Client: The target is a Streptomyces transcription factor of the ArsR/SmtB metalloregulator family. Its sequence is: MDAQQTRAAVAVLKALADPTRFTVLWELGRGERPVGELAELAGVQVAAVSQHLARLRSAGLVVSRREGTRIYYRAAGDHVRALLEDAFLVAGAVADSPGARRRPGPDA

The starting binder is an antibody Fv: VH: QVQLVQSGAEVKKPGASVKVSCKAFGYTSTRDLIHWVRQAPGQGLEWVGWIAQKYGLTRYAQKFQGRVTMTRDTSISTAYMELSRLRSDDTAVYYCARSGGLFEDPAIDYWGQGTMVTVSS VL: DIQMTQSPSSVSASVGDRVTIACQASQSILPYLNWYQQRPGKAPQLLIYKASTLQSGVPSRFSGSGSGTDFTLTINSLQPEDFATYYCQQDSILSTTFGGGTKLEIK

Here is the predicted structure of the unmutated complex.
């Protein structure tokens, strides 16, 4: 794997490394949505969602289409949904591993 | 297309454990979720949890945390639910049911025949 | 947890009647609501998903509507096979909740 491939893979992961941006992309994995609906689902202002969408689009993770005065977003493809699913399932499996996520107390 | 076949009825005493199996036949995907849903006599449906087939991640309803364990053996296409410290209000039919992966068709579209678990003194 | 309130808990109706069953979520679930039919002694069967999409093989006399928090299932011109119990379900996938059910009985 060359340095360009490494940088590209890391850029994708960095695009997901924000709780709100992950939530926005997660909701887009479930279906195409206008920005206003995404703001409601993520519990943030439309302007904030628009900034997150710009970063996701720059990373190639979402695409958009215009219908009248509305802009709709969706996940770029099945490969993005698979990435999201694996990230979630891996994180859950890691958290459930014996001893993996324990924070030591003063006695540990 | 998909058929889910469950283990037979069980009669248990309070304090015991029960383990119900659910074998899948036909087309399956490693991204499938197997849900467990129970129904007490004359009552409604109650979600117990799901287990993802690919990595074995589980999600349990809060009511069952600490008493339920879901496992699977992908080599024989079988999921299991074990419920411990049984009490009389655990008497129910326990269904296994399948949905696609987290981003596929999320509706529960195939159901097992149900397993009656009776808890009596 | 998202709570699902289903009403009525039971209804008596005659063949040919129109019946509407309501389901209310404690918070917006846009539009991730499914409807199931359960005949006596049988496992539930998927009827409608994503609030309004009929599952393959479901008769057109069934329809679903709603978004946000308020959803309805409508059965036009009841048939004898429609006397069953109906459940709504919020479908967050990570956790899910069924409504309490509506038993539809023949008058």
């Amino acid at each position: 794997m060359d340095a360009q491939q490494t940088r590209a893979a890391v850029a994708v992961l960095k695009a997901l490394a924000d709780p709100t941006r992950f939530t926005v992309l997660w909701e887009l994995g479930r279906g195409e949505r206008p920005v206003g609906e995404l703001a409601e689902l993520a519990g943030v202002q439309v302007a904030a969602v628009s900034q997150h969408l710009a970063r996701l689009r720059s990373a190639g993770l979402v695409v958009s289409r215009r219908e009248g005065t509305r802009i709709y977003y969706r996940a770029a493809g099945d490969h993005v949904r698979a990435l999201l699913e694996d990230a979630f399932l891996v994180a859950g499996a890691v958290a459930d591993s014996p001893g993996a996520r324990r924070r030591p107390g003063p006695d540990a | 297309q998909v058929q889910l076949v469950q283990s037979g009825a069980e009669v248990k005493k309070p304090g015991a454990s029960v383990k119900v199996s659910c074998k899948a036949f036909g087309y399956t995907s490693t991204r499938d979720l197997i849900h467990w849903v129970r129904q007490a006599p004359g009552q409604g449906l109650e979600w117990v949890g799901w287990i993802a087939q690919k990595y074995g991640l589980t999600r349990y309803a809060q009511k069952f945390q600490g008493r339920v364990t879901m496992t699977r053996d992908t080599s024989i296409s079988t999921a299991y639910m074990e419920l411990s410290r049984l009490r009389s209000d655990d008497t129910a039919v326990y269904y296994c049911a399948r949905s696609g992966g987290l981003f596929e068709d999320p509706a529960i579209d195939y159901w097992g025949q149900g397993t009656m678990v009776t808890v009596s003194s | 947890d998202i709570q699902m309130t289903q009403s009525p808990s039971s209804v008596s109706a005659s063949v040919g009647d129109r019946v509407t069953i309501a389901c209310q979520a404690s918070q917006s679930i846009l539009p991730y609501l499914n409807w199931y039919q359960q005949r006596p002694g049988k496992a539930p069967q998927l009827l409608i998903y994503k609030a309004s999409t009929l599952q393959s093989g479901v008769p057109s006399r069934f329809s679903g509507s709603g978004s946000g928090t308020d959803f309805t299932l409508t059965i036009n011109s009841l048939q004898p096979e429609d006397f069953a119990t109906y459940y709504c379900q919020q479908d967050s996938i990570l956790s899910t909740t069924f409504g309490g059910g509506t038993k539809l009985e023949i008058k």

What is the site like?

Consultant: It is mostly helical, with hydrophobic W26, F88 and L89 among charged residues such as R30, R33, E85 and D86. Numbering runs sequentially along each chain, not by an antibody scheme. All structures and binding effects here are computed, not measured.

Client: The starting design is the current lead. How do you rate heavy-chain R31→K/G101→Q with light-chain Y32→D?

Consultant: Most likely harmful, by prediction. Heavy-chain R31 originally forms salt bridges with target E85 and D86, heavy-chain G101 grazes target E85, and light-chain Y32 rests against target R30 and R33. The mutant cannot be placed reliably, and no single substitution can be blamed.

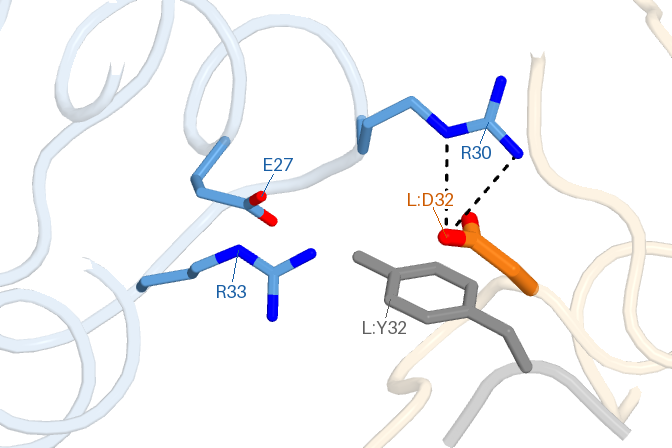
Light-chain Y32→D, with the old side chain gray, the new one orange, and target E27, R30 and R33 blue. Dashes in these pictures mark polar contacts in a single prediction; the description keeps to bonds found in a majority of the models.

Client: If heavy-chain Y55→L/F103→S and light-chain Y32→D were the only differences, would binding stay the same?

Consultant: No, it is predicted to decrease. Three aromatic interface residues go at once, including heavy-chain F103, which sits among target W26, G29, R30, R81, L84 and E85. Lost packing is a plausible cause, but the mutant's binding geometry is uncertain.

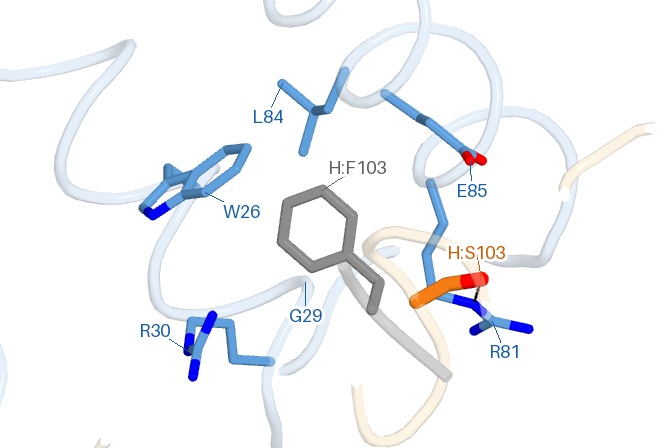
Heavy-chain F103→S among target W26, R30, L84 and E85.

Client: Is the light-chain S28→T mutant a weaker or stronger partner?

Consultant: Apparently neither, as modelled, so it is not kept. Neither side chain at this CDR-L1 position touches the target consistently. A new contact between light-chain I93 and target W26 brings no evident benefit.

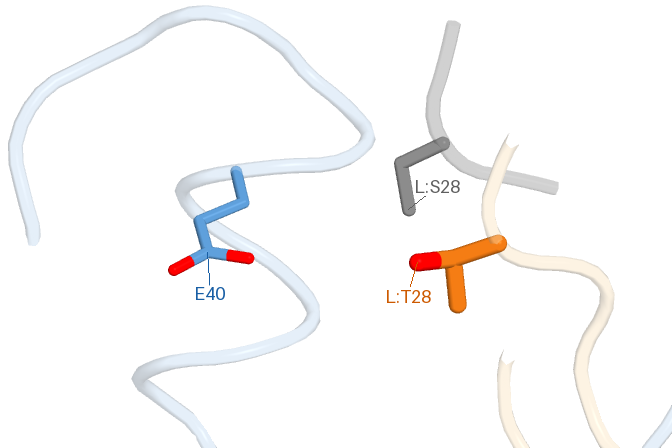
Light-chain S28→T, shown with target E40.

Client: Is heavy-chain Y55→I likely to harm binding?

Consultant: Yes, harm is predicted. This CDR-H2 tyrosine lies against target D86, L89 and V90. A shorter, branched isoleucine may be unable to cover that surface, though there is no trustworthy mutant complex to confirm it.

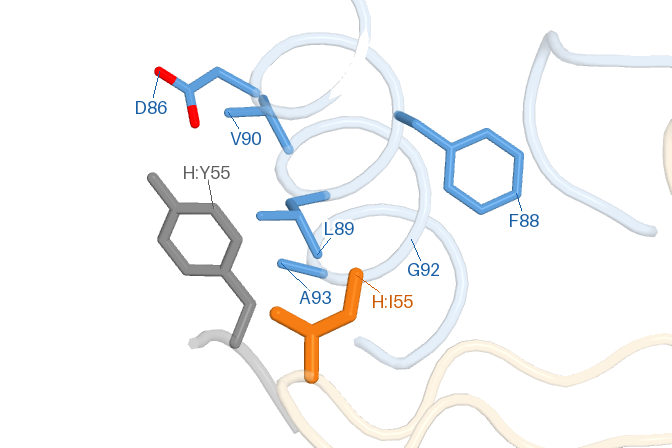
Heavy-chain Y55→I beside target D86, L89 and V90.

Client: How would you rate light-chain S92→Y?

Consultant: Most likely neutral, the predictions say. The CDR-L3 serine only brushes target R30, while the tyrosine makes a backbone hydrogen bond to it, and light-chain Y32 gains one to that arginine's backbone. Extra hydrogen bonds need not give a net gain, and the current lead stays.

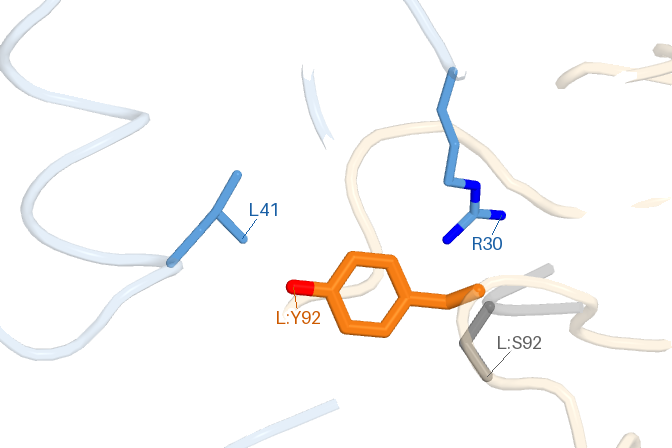
Light-chain S92→Y with target R30 and L41.

Client: With heavy-chain F103→I as the only difference, would binding remain the same?

Consultant: No, it is expected to increase, and this becomes the current lead. The CDR-H3 isoleucine keeps the ring's packing partners and adds a backbone hydrogen bond to target E85, perhaps because a smaller side chain lets the loop settle better. Heavy-chain R31 trades its salt bridge with target D86 for one with D78. Heavy-chain E104 pairs with target R81, although it also nears the like-charged target D78.

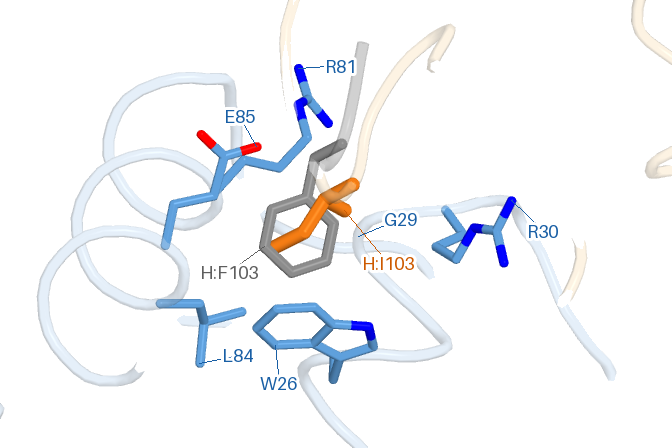
Heavy-chain F103→I among target W26, R81, L84 and E85.

Client: Does light-chain L30→F make a weaker or stronger partner?

Consultant: Neither, it appears from the prediction, so the leucine stays. It leans on target L41, whereas the phenylalanine merely skims target R33. That suggests this CDR-L1 contact contributes little here.

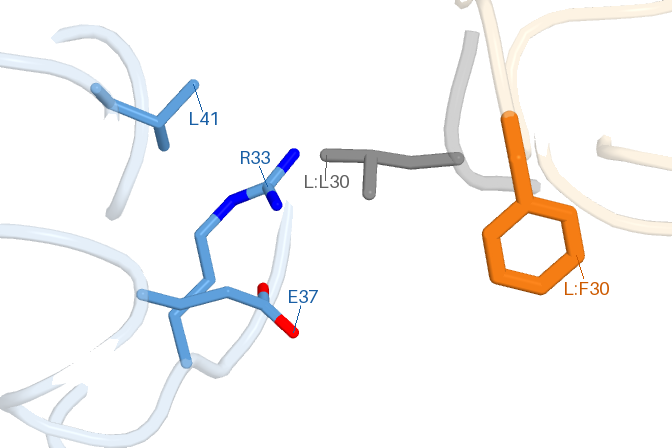
Light-chain L30→F near target R33, E37 and L41.

Client: Is heavy-chain T58→A likely to be harmful?

Consultant: No, it is predicted to help, and it is carried forward. Neither residue holds a contact with the target, so the effect is probably indirect, through a shift in CDR-H2. Heavy-chain A52 now meets target L89, while heavy-chain L57 leaves target F88.

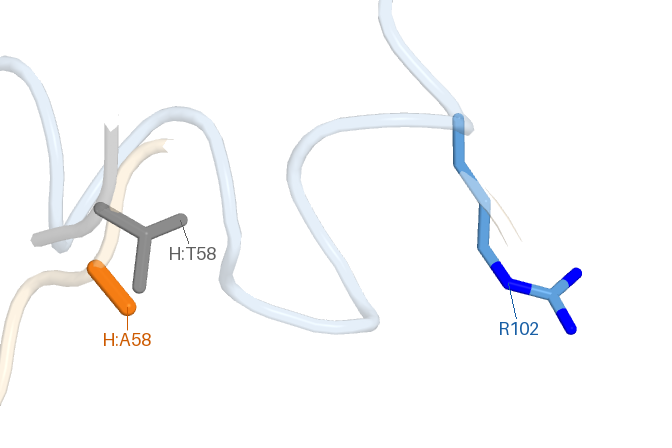
Heavy-chain T58→A, shown with target R102.

Client: What is your rating of heavy-chain L57→D?

Consultant: Most likely harmful to modelled binding. The leucine covers target L89 and G92, but the aspartate reaches only L89, and the salt bridge from heavy-chain R59 to target D96 disappears. A carboxylate probably sits poorly on a nonpolar patch with an acid nearby.

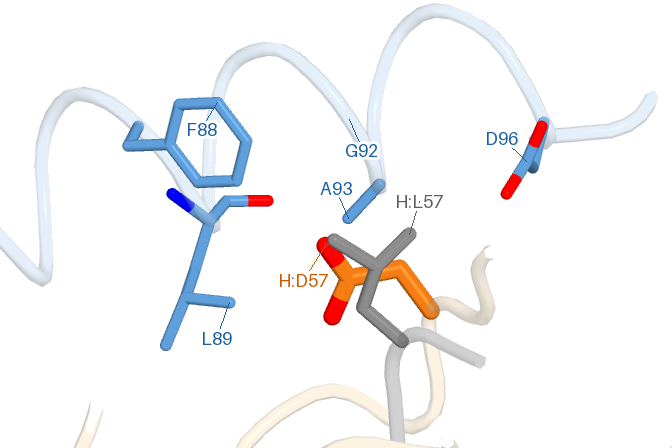
Heavy-chain L57→D beside target L89, G92 and D96.

Client: If light-chain L30→F were the only change to the current lead as it now stands, would binding remain the same?

Consultant: Yes, it is computed to stay about level, and the mutant is set aside. In this background neither residue engages the target steadily. Light-chain Y32 loses a hydrogen bond to target E27 at no apparent cost.

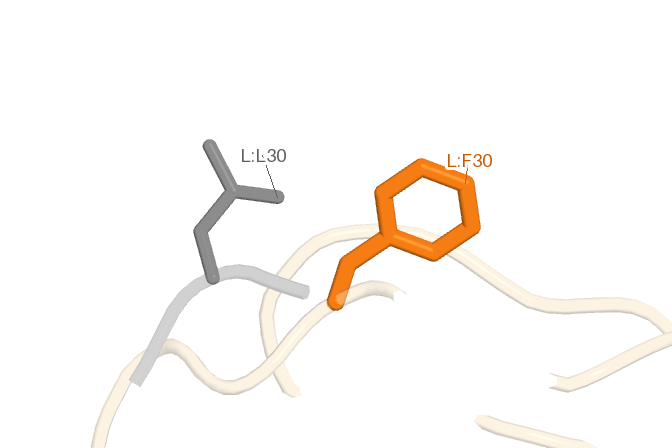
Light-chain L30→F, with no target residue near enough to draw.

Client: Is the mutant combining heavy-chain E104→S with light-chain L30→F/S92→H weaker or stronger?

Consultant: Stronger, the prediction suggests, and all three enter the current lead. Heavy-chain E104 has a salt bridge to target R81 but lies close to target D78. The serine gives up both the attraction and the repulsion and makes a backbone hydrogen bond to target E85. Light-chain F30 has no lasting contact, and light-chain H92, like the serine before it, only grazes target R30. Heavy-chain W50 and Y55 gain packing against target F88 and D86, respectively. The substitutions arrive together, so none can take the credit alone.

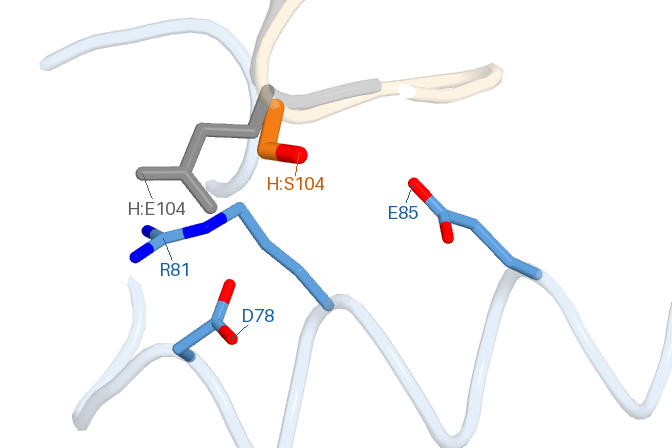
Heavy-chain E104→S with target D78, R81 and E85.

Client: Is heavy-chain P106→E likely to hurt?

Consultant: Yes, weaker binding is expected. The proline's glancing contact with target R30 goes, as does the hydrogen bond from light-chain K50 to that arginine's backbone. Proline restricts the main chain, so it may help hold CDR-H3 in shape.

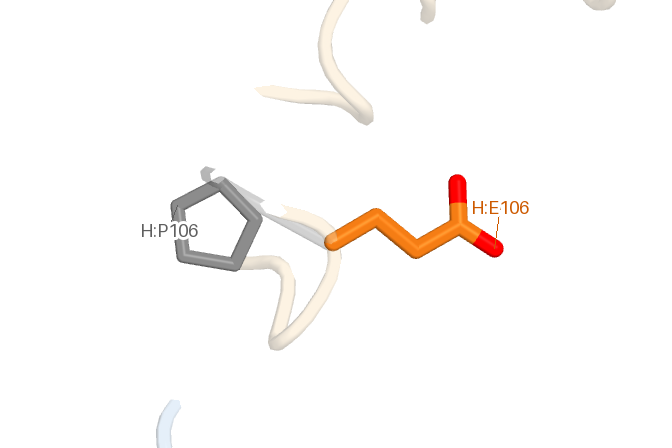
Heavy-chain P106→E, with the old binder overlaid on the new pose and no target residue near enough to draw.

Client: How do you rate the reversal, heavy-chain I103→F?

Consultant: Harmful, most likely, in the computed comparison. The ring touches the same target residues, but the backbone hydrogen bond to target E85 is lost. Heavy-chain R31 swings back from target D78 to D86, heavy-chain W50 leaves target F88, and heavy-chain Y55 loses its hydrogen bond to target D86. Isoleucine is thus favored in both backgrounds.

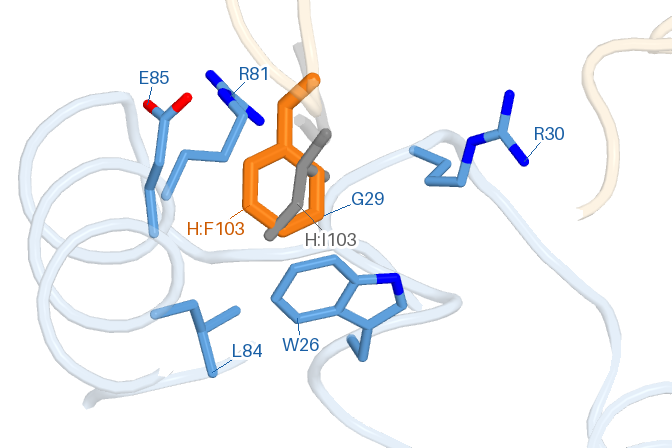
Heavy-chain I103→F among target W26, R81, L84 and E85.

Client: Would binding be unchanged with light-chain P31→D alone?

Consultant: No, it is predicted to rise, making this the current lead. The CDR-L1 proline has no stable contact, while the aspartate forms a salt bridge with target R33. That pairing seems to outweigh both the approach of light-chain K50 to the same arginine and the lost packing of heavy-chain Y55 against target D86.

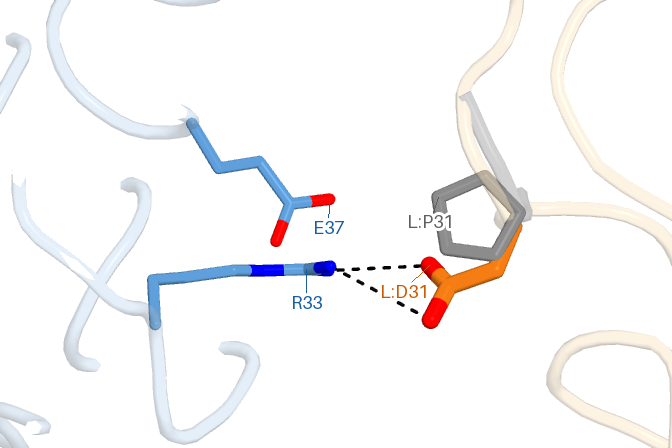
Light-chain P31→D near target R33 and E37.

Client: Is the light-chain D91→E mutant a weaker or stronger partner?

Consultant: Apparently neither, by prediction, so the aspartate remains. Both acids make a salt bridge and a backbone hydrogen bond with target R30, and the extra length seems to add nothing.

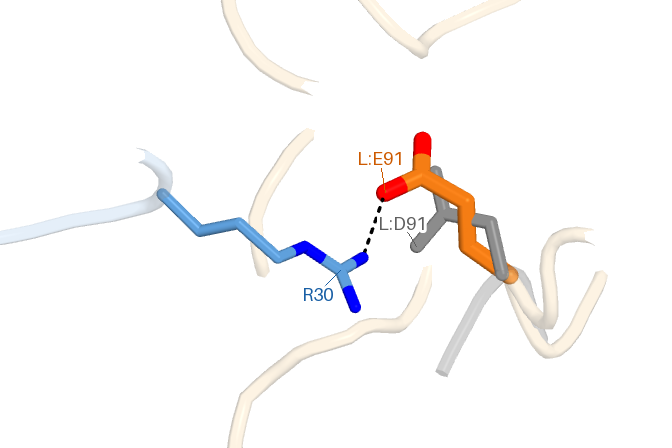
Light-chain D91→E beside target R30.

Client: Is heavy-chain I103→W likely to be harmful?

Consultant: Yes, the predicted loss is large. Tryptophan keeps most of the isoleucine's neighbors but loses both packing and the backbone hydrogen bond with target E85. Heavy-chain S104 also loses its bond to that glutamate, and heavy-chain R31 lets go of target D78 and A82. The bulky indole probably pushes the loop out of place.

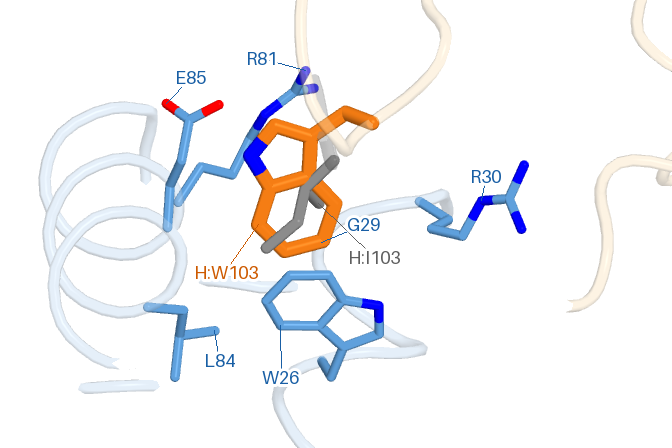
Heavy-chain I103→W among target W26, R81, L84 and E85.

Client: How would you rate heavy-chain L57→Y/P106→L with light-chain F30→S?

Consultant: Very harmful, most likely, as modelled. Heavy-chain Y57 adds contact with target F88, and heavy-chain L106 presses on target R30, which the proline only brushes. However, light-chain F30, by now resting on target E40 and L41, becomes a serine that scarcely reaches the target. The links from heavy-chain R59 to target D96 and from heavy-chain S104 to target E85 also break. The added packing seems not to compensate, but individual effects cannot be separated.

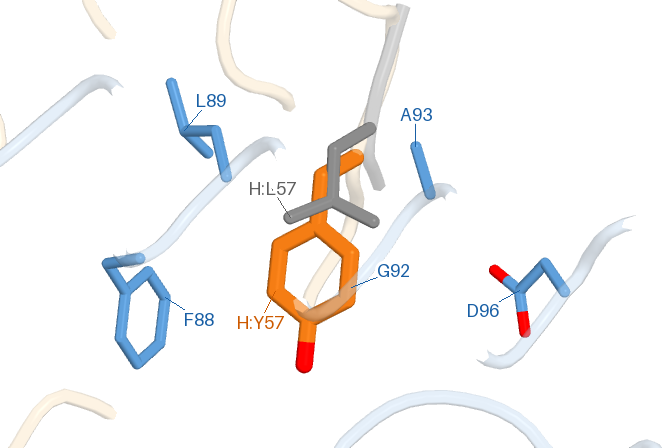
Heavy-chain L57→Y beside target F88, L89 and G92.

Client: If light-chain Y32→R were the only difference, would binding hold steady?

Consultant: No, it is expected to fall. The tyrosine hydrogen-bonds to target E27 and R33 and lies against target E27 and R30. The arginine keeps only the contact with target R30, placing like charges together, which probably hurts. Heavy-chain Y55 and light-chain K50 also lose hydrogen bonds to the target.

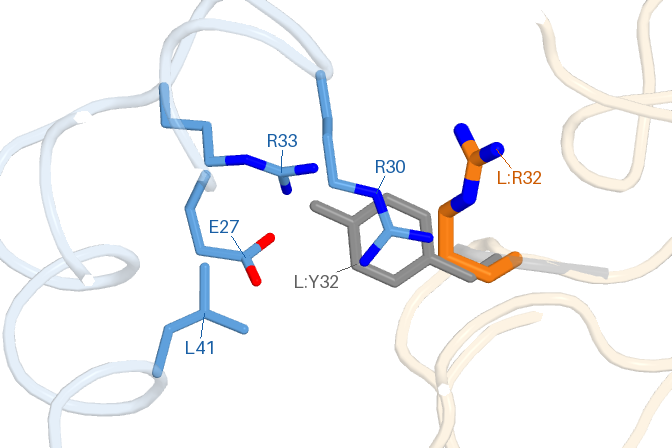
Light-chain Y32→R with target E27, R30 and R33.

Client: Which design comes out best overall?

Consultant: The one carrying heavy-chain T58→A/F103→I/E104→S and light-chain L30→F/P31→D/S92→H. It is predicted to bind far better than the start, with a confidently modelled interface. Its sequence is: VH: QVQLVQSGAEVKKPGASVKVSCKAFGYTSTRDLIHWVRQAPGQGLEWVGWIAQKYGLARYAQKFQGRVTMTRDTSISTAYMELSRLRSDDTAVYYCARSGGLISDPAIDYWGQGTMVTVSS VL: DIQMTQSPSSVSASVGDRVTIACQASQSIFDYLNWYQQRPGKAPQLLIYKASTLQSGVPSRFSGSGSGTDFTLTINSLQPEDFATYYCQQDHILSTTFGGGTKLEIK

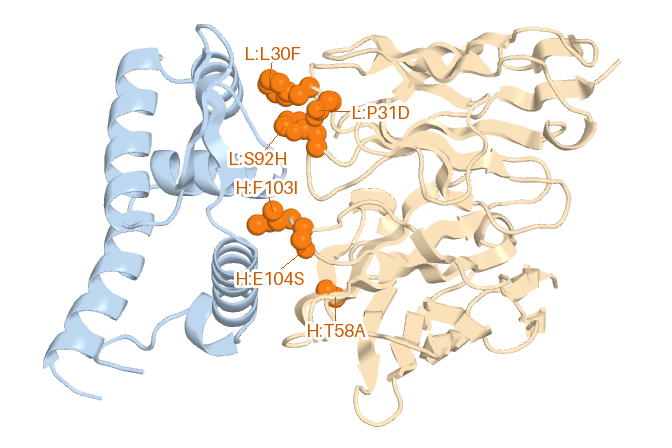
The whole final complex, with the target pale blue, the binder pale orange, and side chains that differ from the start as orange spheres.

Client: What does this target want from a binder?

Consultant: The predictions favor a compact hydrophobic CDR-H3 tip, with heavy-chain L102 against target W26, F88 and L89, and heavy-chain I103 against target W26 and L84. Both, along with heavy-chain S104, make backbone hydrogen bonds to target E85. Isoleucine does better at heavy-chain 103 than phenylalanine, and far better than tryptophan.

In CDR-H2, they favor heavy-chain Y55 and L57 over the nonpolar surface around target L89, with a small alanine at heavy-chain 58. Complementary charges surround this core. Heavy-chain R31, K54 and R59 meet target D78, E85, D86 and D96, while light-chain D31 and either acid at light-chain 91 meet target R33 and R30.

They also favor keeping heavy-chain P106 and light-chain Y32. The things to avoid are isoleucine at heavy-chain 55, aspartate at heavy-chain 57, arginine at light-chain 32, and bulk at heavy-chain 103 that costs the loop its bonds to target E85.